Our target was pyrroloquinoline quinone biosynthesis protein D from Nocardia, possibly just one domain of it, and our binder was a nanobody of 119 residues.

Here is the target: MTVSEASVPRLRAGVRLARDAARGDLALLPEGVVVLNDTAAAVLALCDGSSSVGRIVERLAAEYDGVRMTDVSELLERLARRRVVALDG

And here is the starting nanobody: QVQLVESGGGLVQPGGSLRLSCAASGFEYNLLEMYWVRQAPGKGPEWLSHMRGRGRTTKYTDSVKGRFTISRDNAKNTLYLQMNSLKPDDTAVYYCVADKRFSIGNDYWGQGTQVTVSS

The predicted pose of the binder on its target:
Amino acid sequence: MTVSEASVPRLRAGVRLARDAARGDLALLPEGVVVLNDTAAAVLALCDGSSSVGRIVERLAAEYDGVRMTDVSELLERLARRRVVALDG
Amino acid sequence: QVQLVESGGGLVQPGGSLRLSCAASGFEYNLLEMYWVRQAPGKGPEWLSHMRGRGRTTKYTDSVKGRFTISRDNAKNTLYLQMNSLKPDDTAVYYCVADKRFSIGNDYWGQGTQVTVSS
């Protein structure tokens, strides 16, 4: 499935975001853990089931330089394959 | 391809200071998330600190908090670790590690620099 500007991501059921003192941000799944860097965690924090990918990119651009749609969409595709997020839209 | 080169390690007495450097090349430096990791003899890797965004926020593990300071010089594409009040337990190989932004699982590692804290 291809993620587009209109896609609306949300965390899948059973997924929680957490912070580890040594490793930083984590996505906790029933079957395991995905380690997130800061920018990946920032994307996931905005995956509320109400914001489109385009909206998420706009919000990130207020805090980070050089945010591209493809950066966010490619990350979300990988996270969907890992069962971290689901996409509506 | 991202390349990371650490320098500045050496032998130092307890209570002393060292400043480690990590020169980054092969990718847009401002698009990297960067970390310091150390590995002491017989132990697994310990993730010490990272710098995110434009250097606005830093996080440290408890064992080094207050003694170590991470910083970056974007003009020189270099990450620094200032280490003060060094203890024998800080003896380790220190690695610079980077991820590309918006990434999971793609860590780039330098070759490491040895720090030895001993009388």

Numbering runs sequentially along each chain, without an antibody scheme. The target's site combined a polar stretch, N37, D38 and T39, with a loop running from Y64 to V67 and hydrophobic residues such as V34, V43, L60, L75 and L79. Every complex here was modeled, and every outcome was predicted rather than measured. Each variant was made from, and compared with, the best design so far, which I'll call the baseline.

We began in the binder's CDR3 with K100->R and F102->D. K100's backbone had hydrogen-bonded to target N37, while F102 had bonded to T39 and nestled against target V43, L60, V67, D71 and L75. The pair was predicted to make the binder far less sticky. No reliable pose emerged, and I would suspect the lost aromatic ring, though this variant alone couldn't separate the swaps.

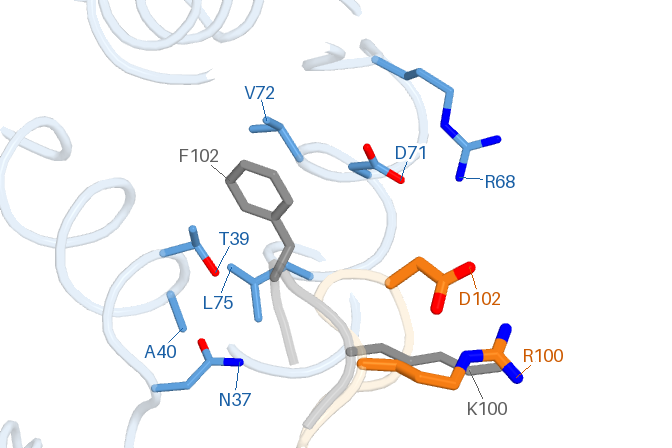
K100->R and F102->D are laid onto the earlier pose near target N37, T39, D71 and L75, with old side chains gray, new ones orange and target residues blue. Dashes in these pictures mark polar contacts in a single prediction; the discussion ignores those that don't recur across predictions.

Next came S103->Y, at a serine whose backbone had hydrogen-bonded to target N37. Predicted affinity was about the same, so the baseline stood. The tyrosine kept that bond and leaned on target R78, while binder I104 gained target L75 and binder F102 lost target L60. Those changes may have offset each other.

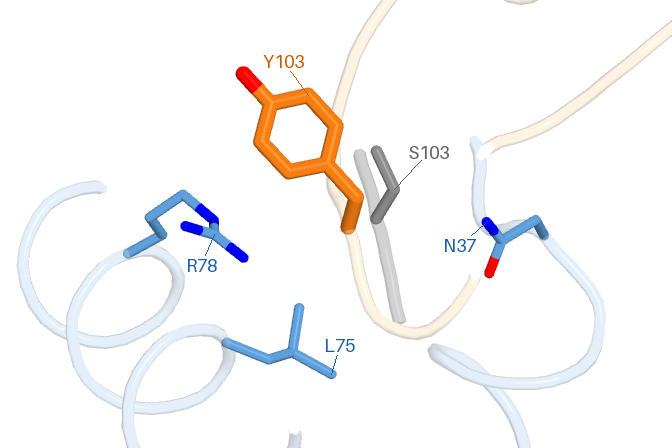
S103->Y is shown with target N37, L75 and R78.

In CDR1, E33->S replaced a glutamate that had lain along target N37, D38 and T39, hydrogen-bonding to the latter two despite sharing D38's charge. The computed verdict was an equivalent binder, and the swap wasn't kept. Serine touched and hydrogen-bonded to D38 only. Perhaps relief from charge repulsion made up for its shorter reach.

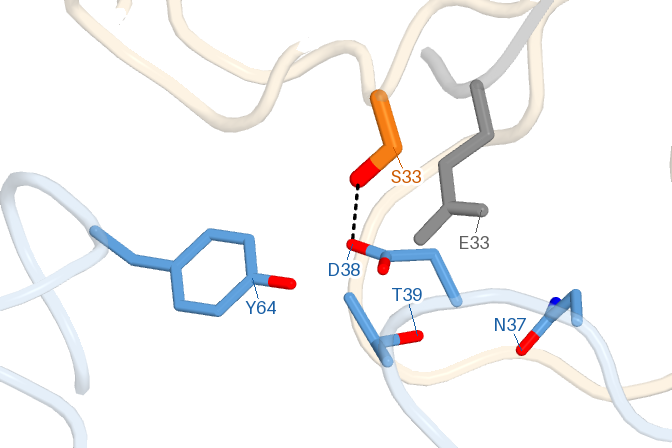
E33->S appears beside target N37, D38 and T39.

Then came F102->D by itself, replacing the ring that had rested among target V43, L60, V67 and L75. In the model, this left the binder far less sticky, with no dependable pose. So this swap sufficed for a large loss without K100->R, probably because a small, charged side chain is costly to bury among hydrophobic residues and beside target D71.

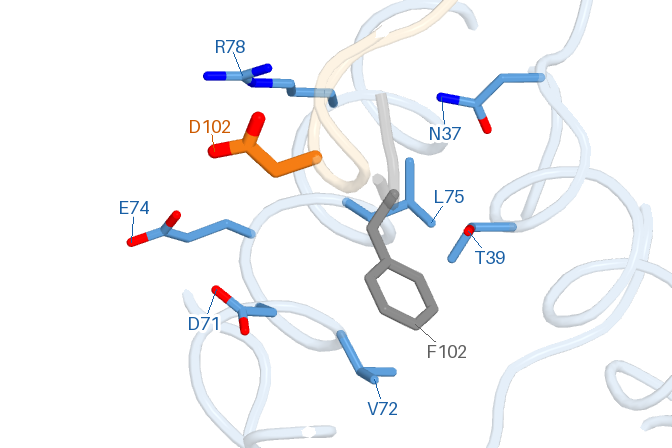
F102->D is shown among target T39, D71, V72 and L75.

The next variant paired R54->K with F102->M. R54, in CDR2, had formed a salt bridge with target D65, and F102 had covered the hydrophobic patch. Predicted affinity fell below the baseline's, and the binder couldn't be placed with confidence. Flexible methionine may have been a poor substitute for a flat ring, but the two swaps weren't separated here.

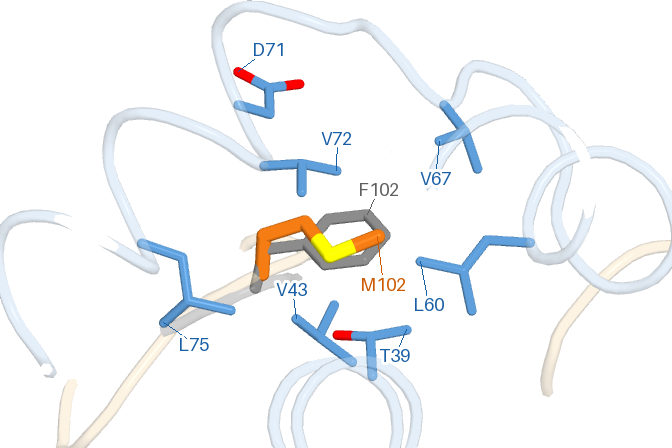
F102->M is shown with target V43, L60, V67 and L75.

I104->T changed a CDR3 residue that had touched target V34 and L79. The prediction was a comparable binder, so isoleucine stayed. Threonine held on to V34 alone, while binder H50 met target D38 and binder S103 made a backbone-to-backbone bond with target N37. These additions may have compensated for the smaller hydrophobic surface.

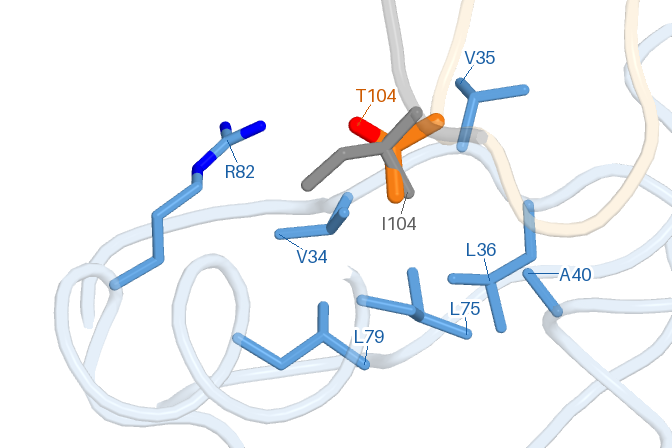
I104->T appears near target V34, L75 and L79.

Now consider E33->R with F102->L. The glutamate had hydrogen-bonded to target D38 and T39, and the phenylalanine had sat against V43 and its neighbors. Together, the swaps made the modeled binder less sticky, and its pose was uncertain. Arginine might have disrupted those bonds, or leucine might have covered too little of the patch.

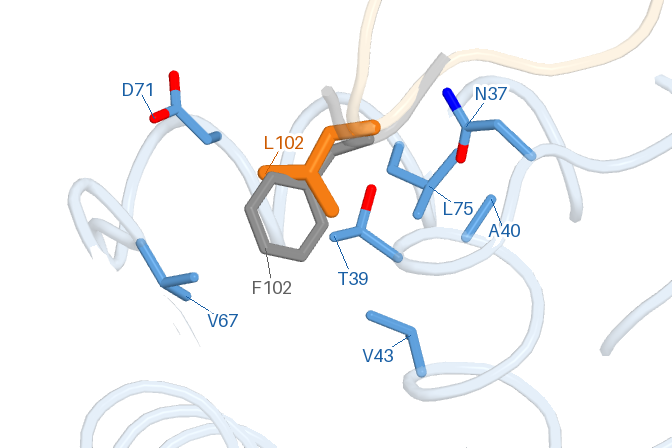
F102->L is drawn with target T39, V43, V67 and L75.

R54->F and R101->G replaced two arginines. R54 had paired with the charge of target D65, while R101, in CDR3, had bonded to D65's backbone and touched target T39. Expected affinity diminished, and there was no trustworthy pose to inspect. Losing the hold on D65 was one plausible cause, and extra loop flexibility from glycine was another.

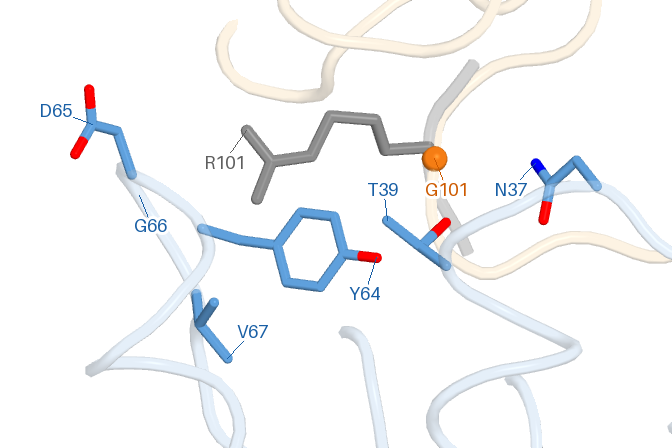
R101->G is shown beside target T39, Y64, D65 and G66.

E33->D and D99->E shortened one acid and lengthened another. E33 had reached the backbone of target D38 and T39, whereas D99, in CDR3, had only grazed target N37. The predicted verdict was an impaired binder, without a settled pose. Since the charges were unchanged, side-chain geometry probably mattered at one or both positions.

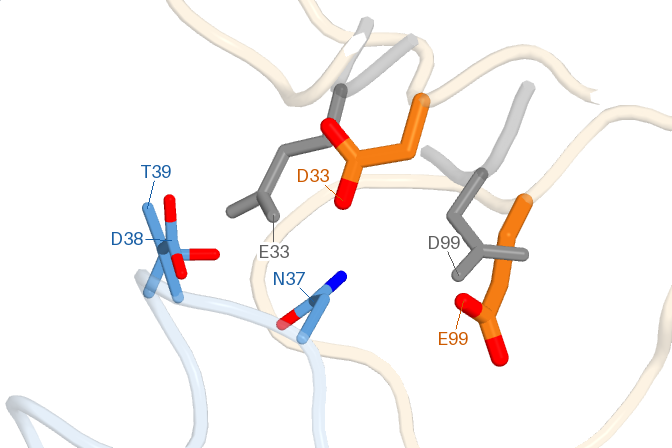
E33->D and D99->E appear with target N37, D38 and T39.

Over in CDR2, H50->K replaced a histidine that had just brushed target D38. The binder came out no more or less sticky in the prediction, and histidine stayed. Lysine formed a salt bridge with target D25 but also approached the positive target R19, so attraction and repulsion may have canceled.

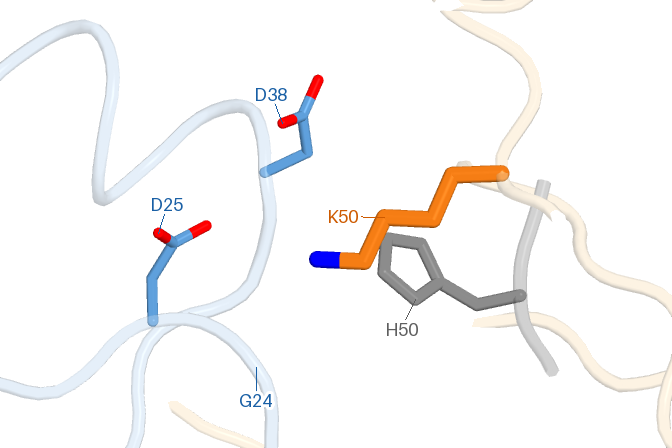
H50->K is shown with target G24, D25 and D38.

L31->F was then combined with S103->Y. L31, in CDR1, had scarcely reached target D65, and S103 had its backbone bond to target N37. Computed affinity held level, and neither swap was kept. F31 merely skimmed target G66, Y103 kept its bond and again met target R78, and binder D99 gained a hydrogen bond to N37. Apparently these extra contacts added little.

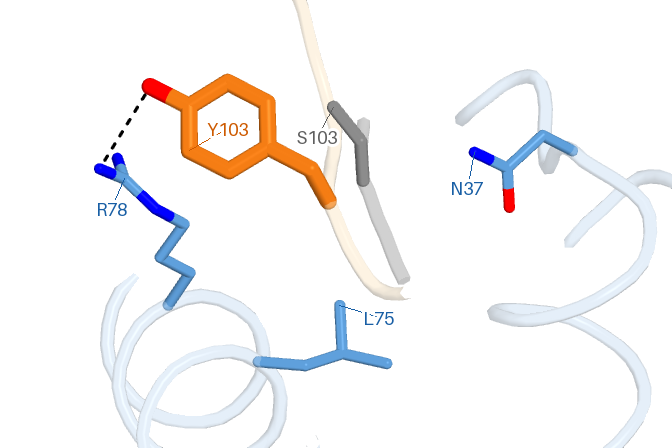
S103->Y is drawn in this paired variant beside target N37, L75 and R78.

Another pair was Y35->S and F102->Y. Y35, in CDR1, had made only glancing contact with target N37, while F102 had occupied the hydrophobic patch. The model's verdict was an equivalent binder, leaving the baseline unchanged. S35 had no persistent contact. Y102 lay against target T39, V43, D71, V72 and L75, with backbone hydrogen bonds to T39 and R78. Keeping an aromatic ring likely preserved the fit.

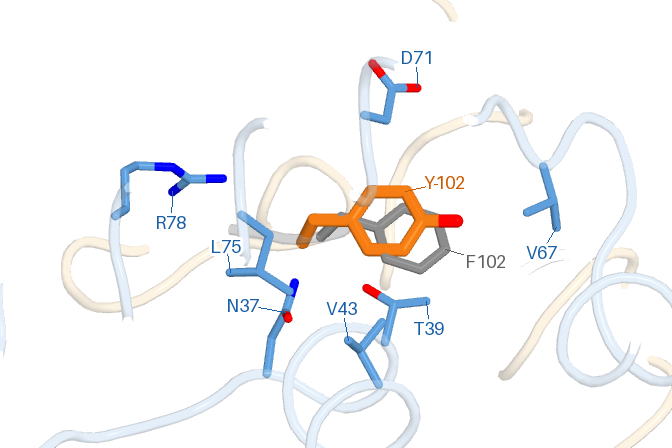
F102->Y is shown among target T39, V43, D71, L75 and R78.

L31->N put a polar group where leucine had faintly touched target D65. Predicted stickiness was essentially unchanged, so we still had the starting design as our baseline. Asparagine found no steady partner, although binder H50 settled against target D38. Position 31 seemed too peripheral to matter much.

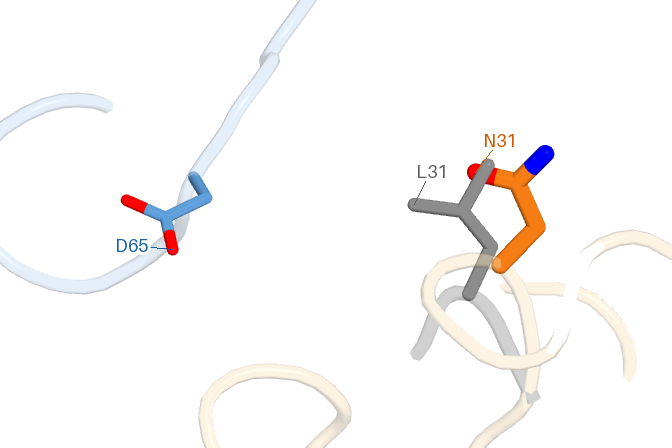
L31->N appears near target D65.

Then came R52->V with I104->L. R52, in CDR2, had made a salt bridge with target D38, and I104 had touched target V34 and L79. Predicted affinity improved, and this variant became the baseline. V52 rested against target D38 and Y64, while L104 kept both earlier partners and added target L75. Binder K59 took over the salt bridge to D38, and binder E33 no longer had its charge close to that acid. Better hydrophobic fit and rearranged charges could both have helped, so neither swap could claim the credit alone.

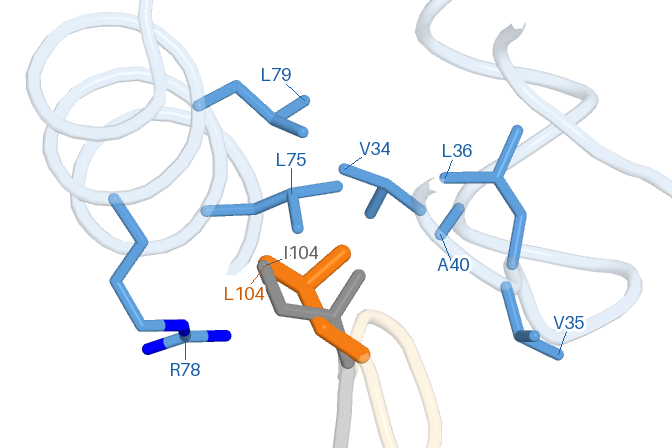
I104->L is shown with target V34, L75, R78 and L79.

On that baseline, R54->K changed the arginine paired with target D65. The prediction was an equally good binder, and arginine stayed. Lysine preserved both the contact and the salt bridge, suggesting that either positive side chain would serve. That also pointed toward methionine as the trouble in the earlier pair with F102->M, although the background differed.

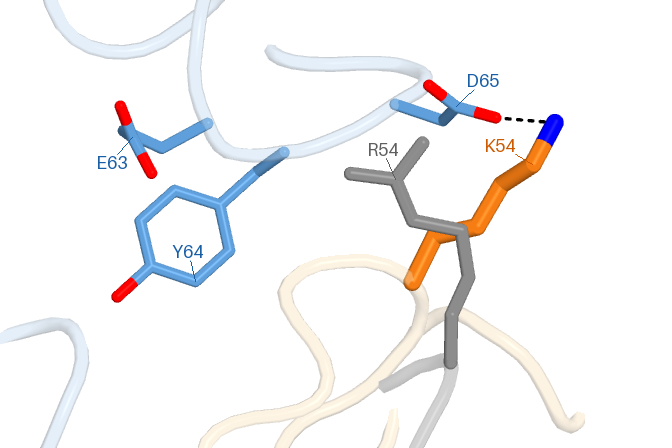
R54->K is drawn beside target E63, Y64 and D65.

L104->V trimmed the side chain that had spanned target V34, L75 and L79. This left the modeled binder about as sticky as before, and leucine was retained. Valine lost L75 but kept the others, so that contact by itself was probably not decisive.

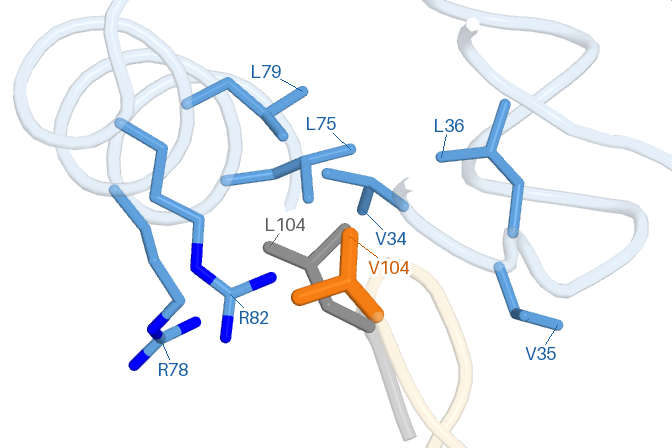
L104->V appears among target V34, L75 and L79.

Next were E33->F and R54->H. E33 had been hydrogen-bonding along target N37, D38 and T39, and R54 had its salt bridge to target D65. Predicted affinity dropped far below the baseline's, with no credible pose. A bulky ring could not make glutamate's hydrogen bonds, and a mostly neutral histidine would pair poorly with an acid. Either or both might have been responsible.

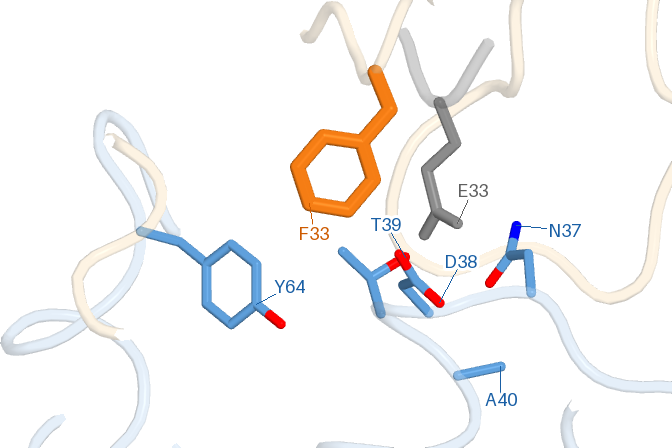
E33->F is shown with target N37, D38, T39 and Y64.

K59->S removed the CDR2 lysine that had bridged to target D38 while lying against the positively charged target R19. The computed verdict was an equivalent binder, and lysine stayed. Serine made no lasting contact, and binder E33 again sat close to D38's charge. Giving up an attraction and a repulsion together may have been an even trade.

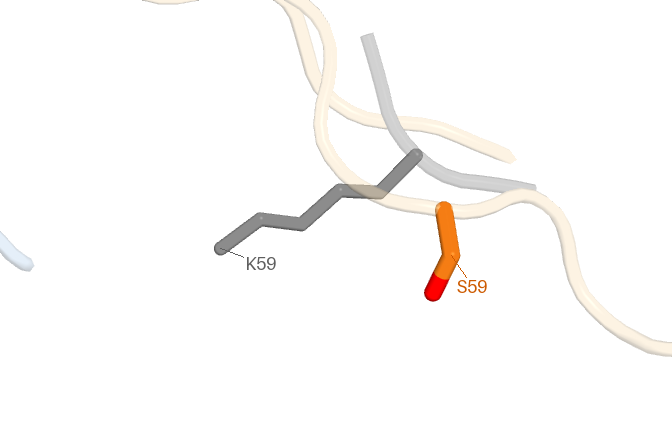
K59->S is shown with the old binder laid onto the new pose and no target residue near enough to draw.

R101->Q changed the arginine that had touched target T39 and hydrogen-bonded to the backbone of target D65 and G66. This swap was predicted to make the binder far stickier, and it joined the baseline. Glutamine kept the T39 contact and the bond to D65. Around it, binder L31 gained target G66, binder F102 gained target Y64, and binder L104 traded target V34 for R78. Binder K59 was relieved of target R19's nearby charge, while binder S103 lost a hydrogen bond to target N37. A shorter, neutral side chain may have let the loops settle better, though the contacts didn't fully explain so large a gain.

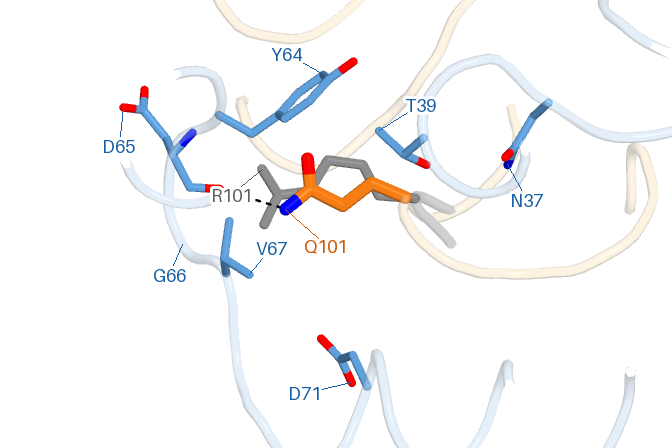
R101->Q appears with target T39, Y64, D65 and G66.

The best design overall therefore carried R52->V, R101->Q and I104->L. It was predicted to bind far better than the start, with moderate confidence in its modeled interface.

Here is its sequence: QVQLVESGGGLVQPGGSLRLSCAASGFEYNLLEMYWVRQAPGKGPEWLSHMVGRGRTTKYTDSVKGRFTISRDNAKNTLYLQMNSLKPDDTAVYYCVADKQFSLGNDYWGQGTQVTVSS

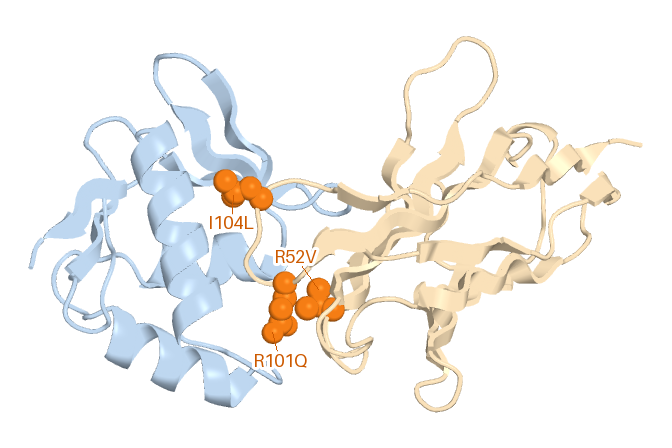
The whole final complex is shown with the target pale blue, the binder pale orange and the side chains changed from the start as orange spheres.

So what did this target want? The predictions favored an aromatic ring at binder position 102, lying over the patch around target V43. Phenylalanine served, and tyrosine was tolerated in a paired swap. Beside it, they favored glutamine over arginine at 101, still bonding to the backbone of target D65. Binder positions 100 and 103 held target N37 through their own backbones. Valine at 52, against target D38 and Y64, was favored together with leucine at 104, against target L75 and L79, though 104 also accepted smaller residues.

On the polar side, the predictions supported arginine or lysine at binder position 54, facing target D65, and a hydrogen-bonding residue at 33, either glutamate or serine, facing the stretch around target D38. Binder positions 31, 50, 59 and 103 tolerated the swaps tried without benefiting from them.

The clearest thing to avoid was aspartate at 102. Methionine or leucine there, glycine at 101, phenylalanine or histidine at 54, and arginine, aspartate or phenylalanine at 33 also appeared in variants with weaker predicted binding, but always alongside another swap, so treat those as grounds for caution.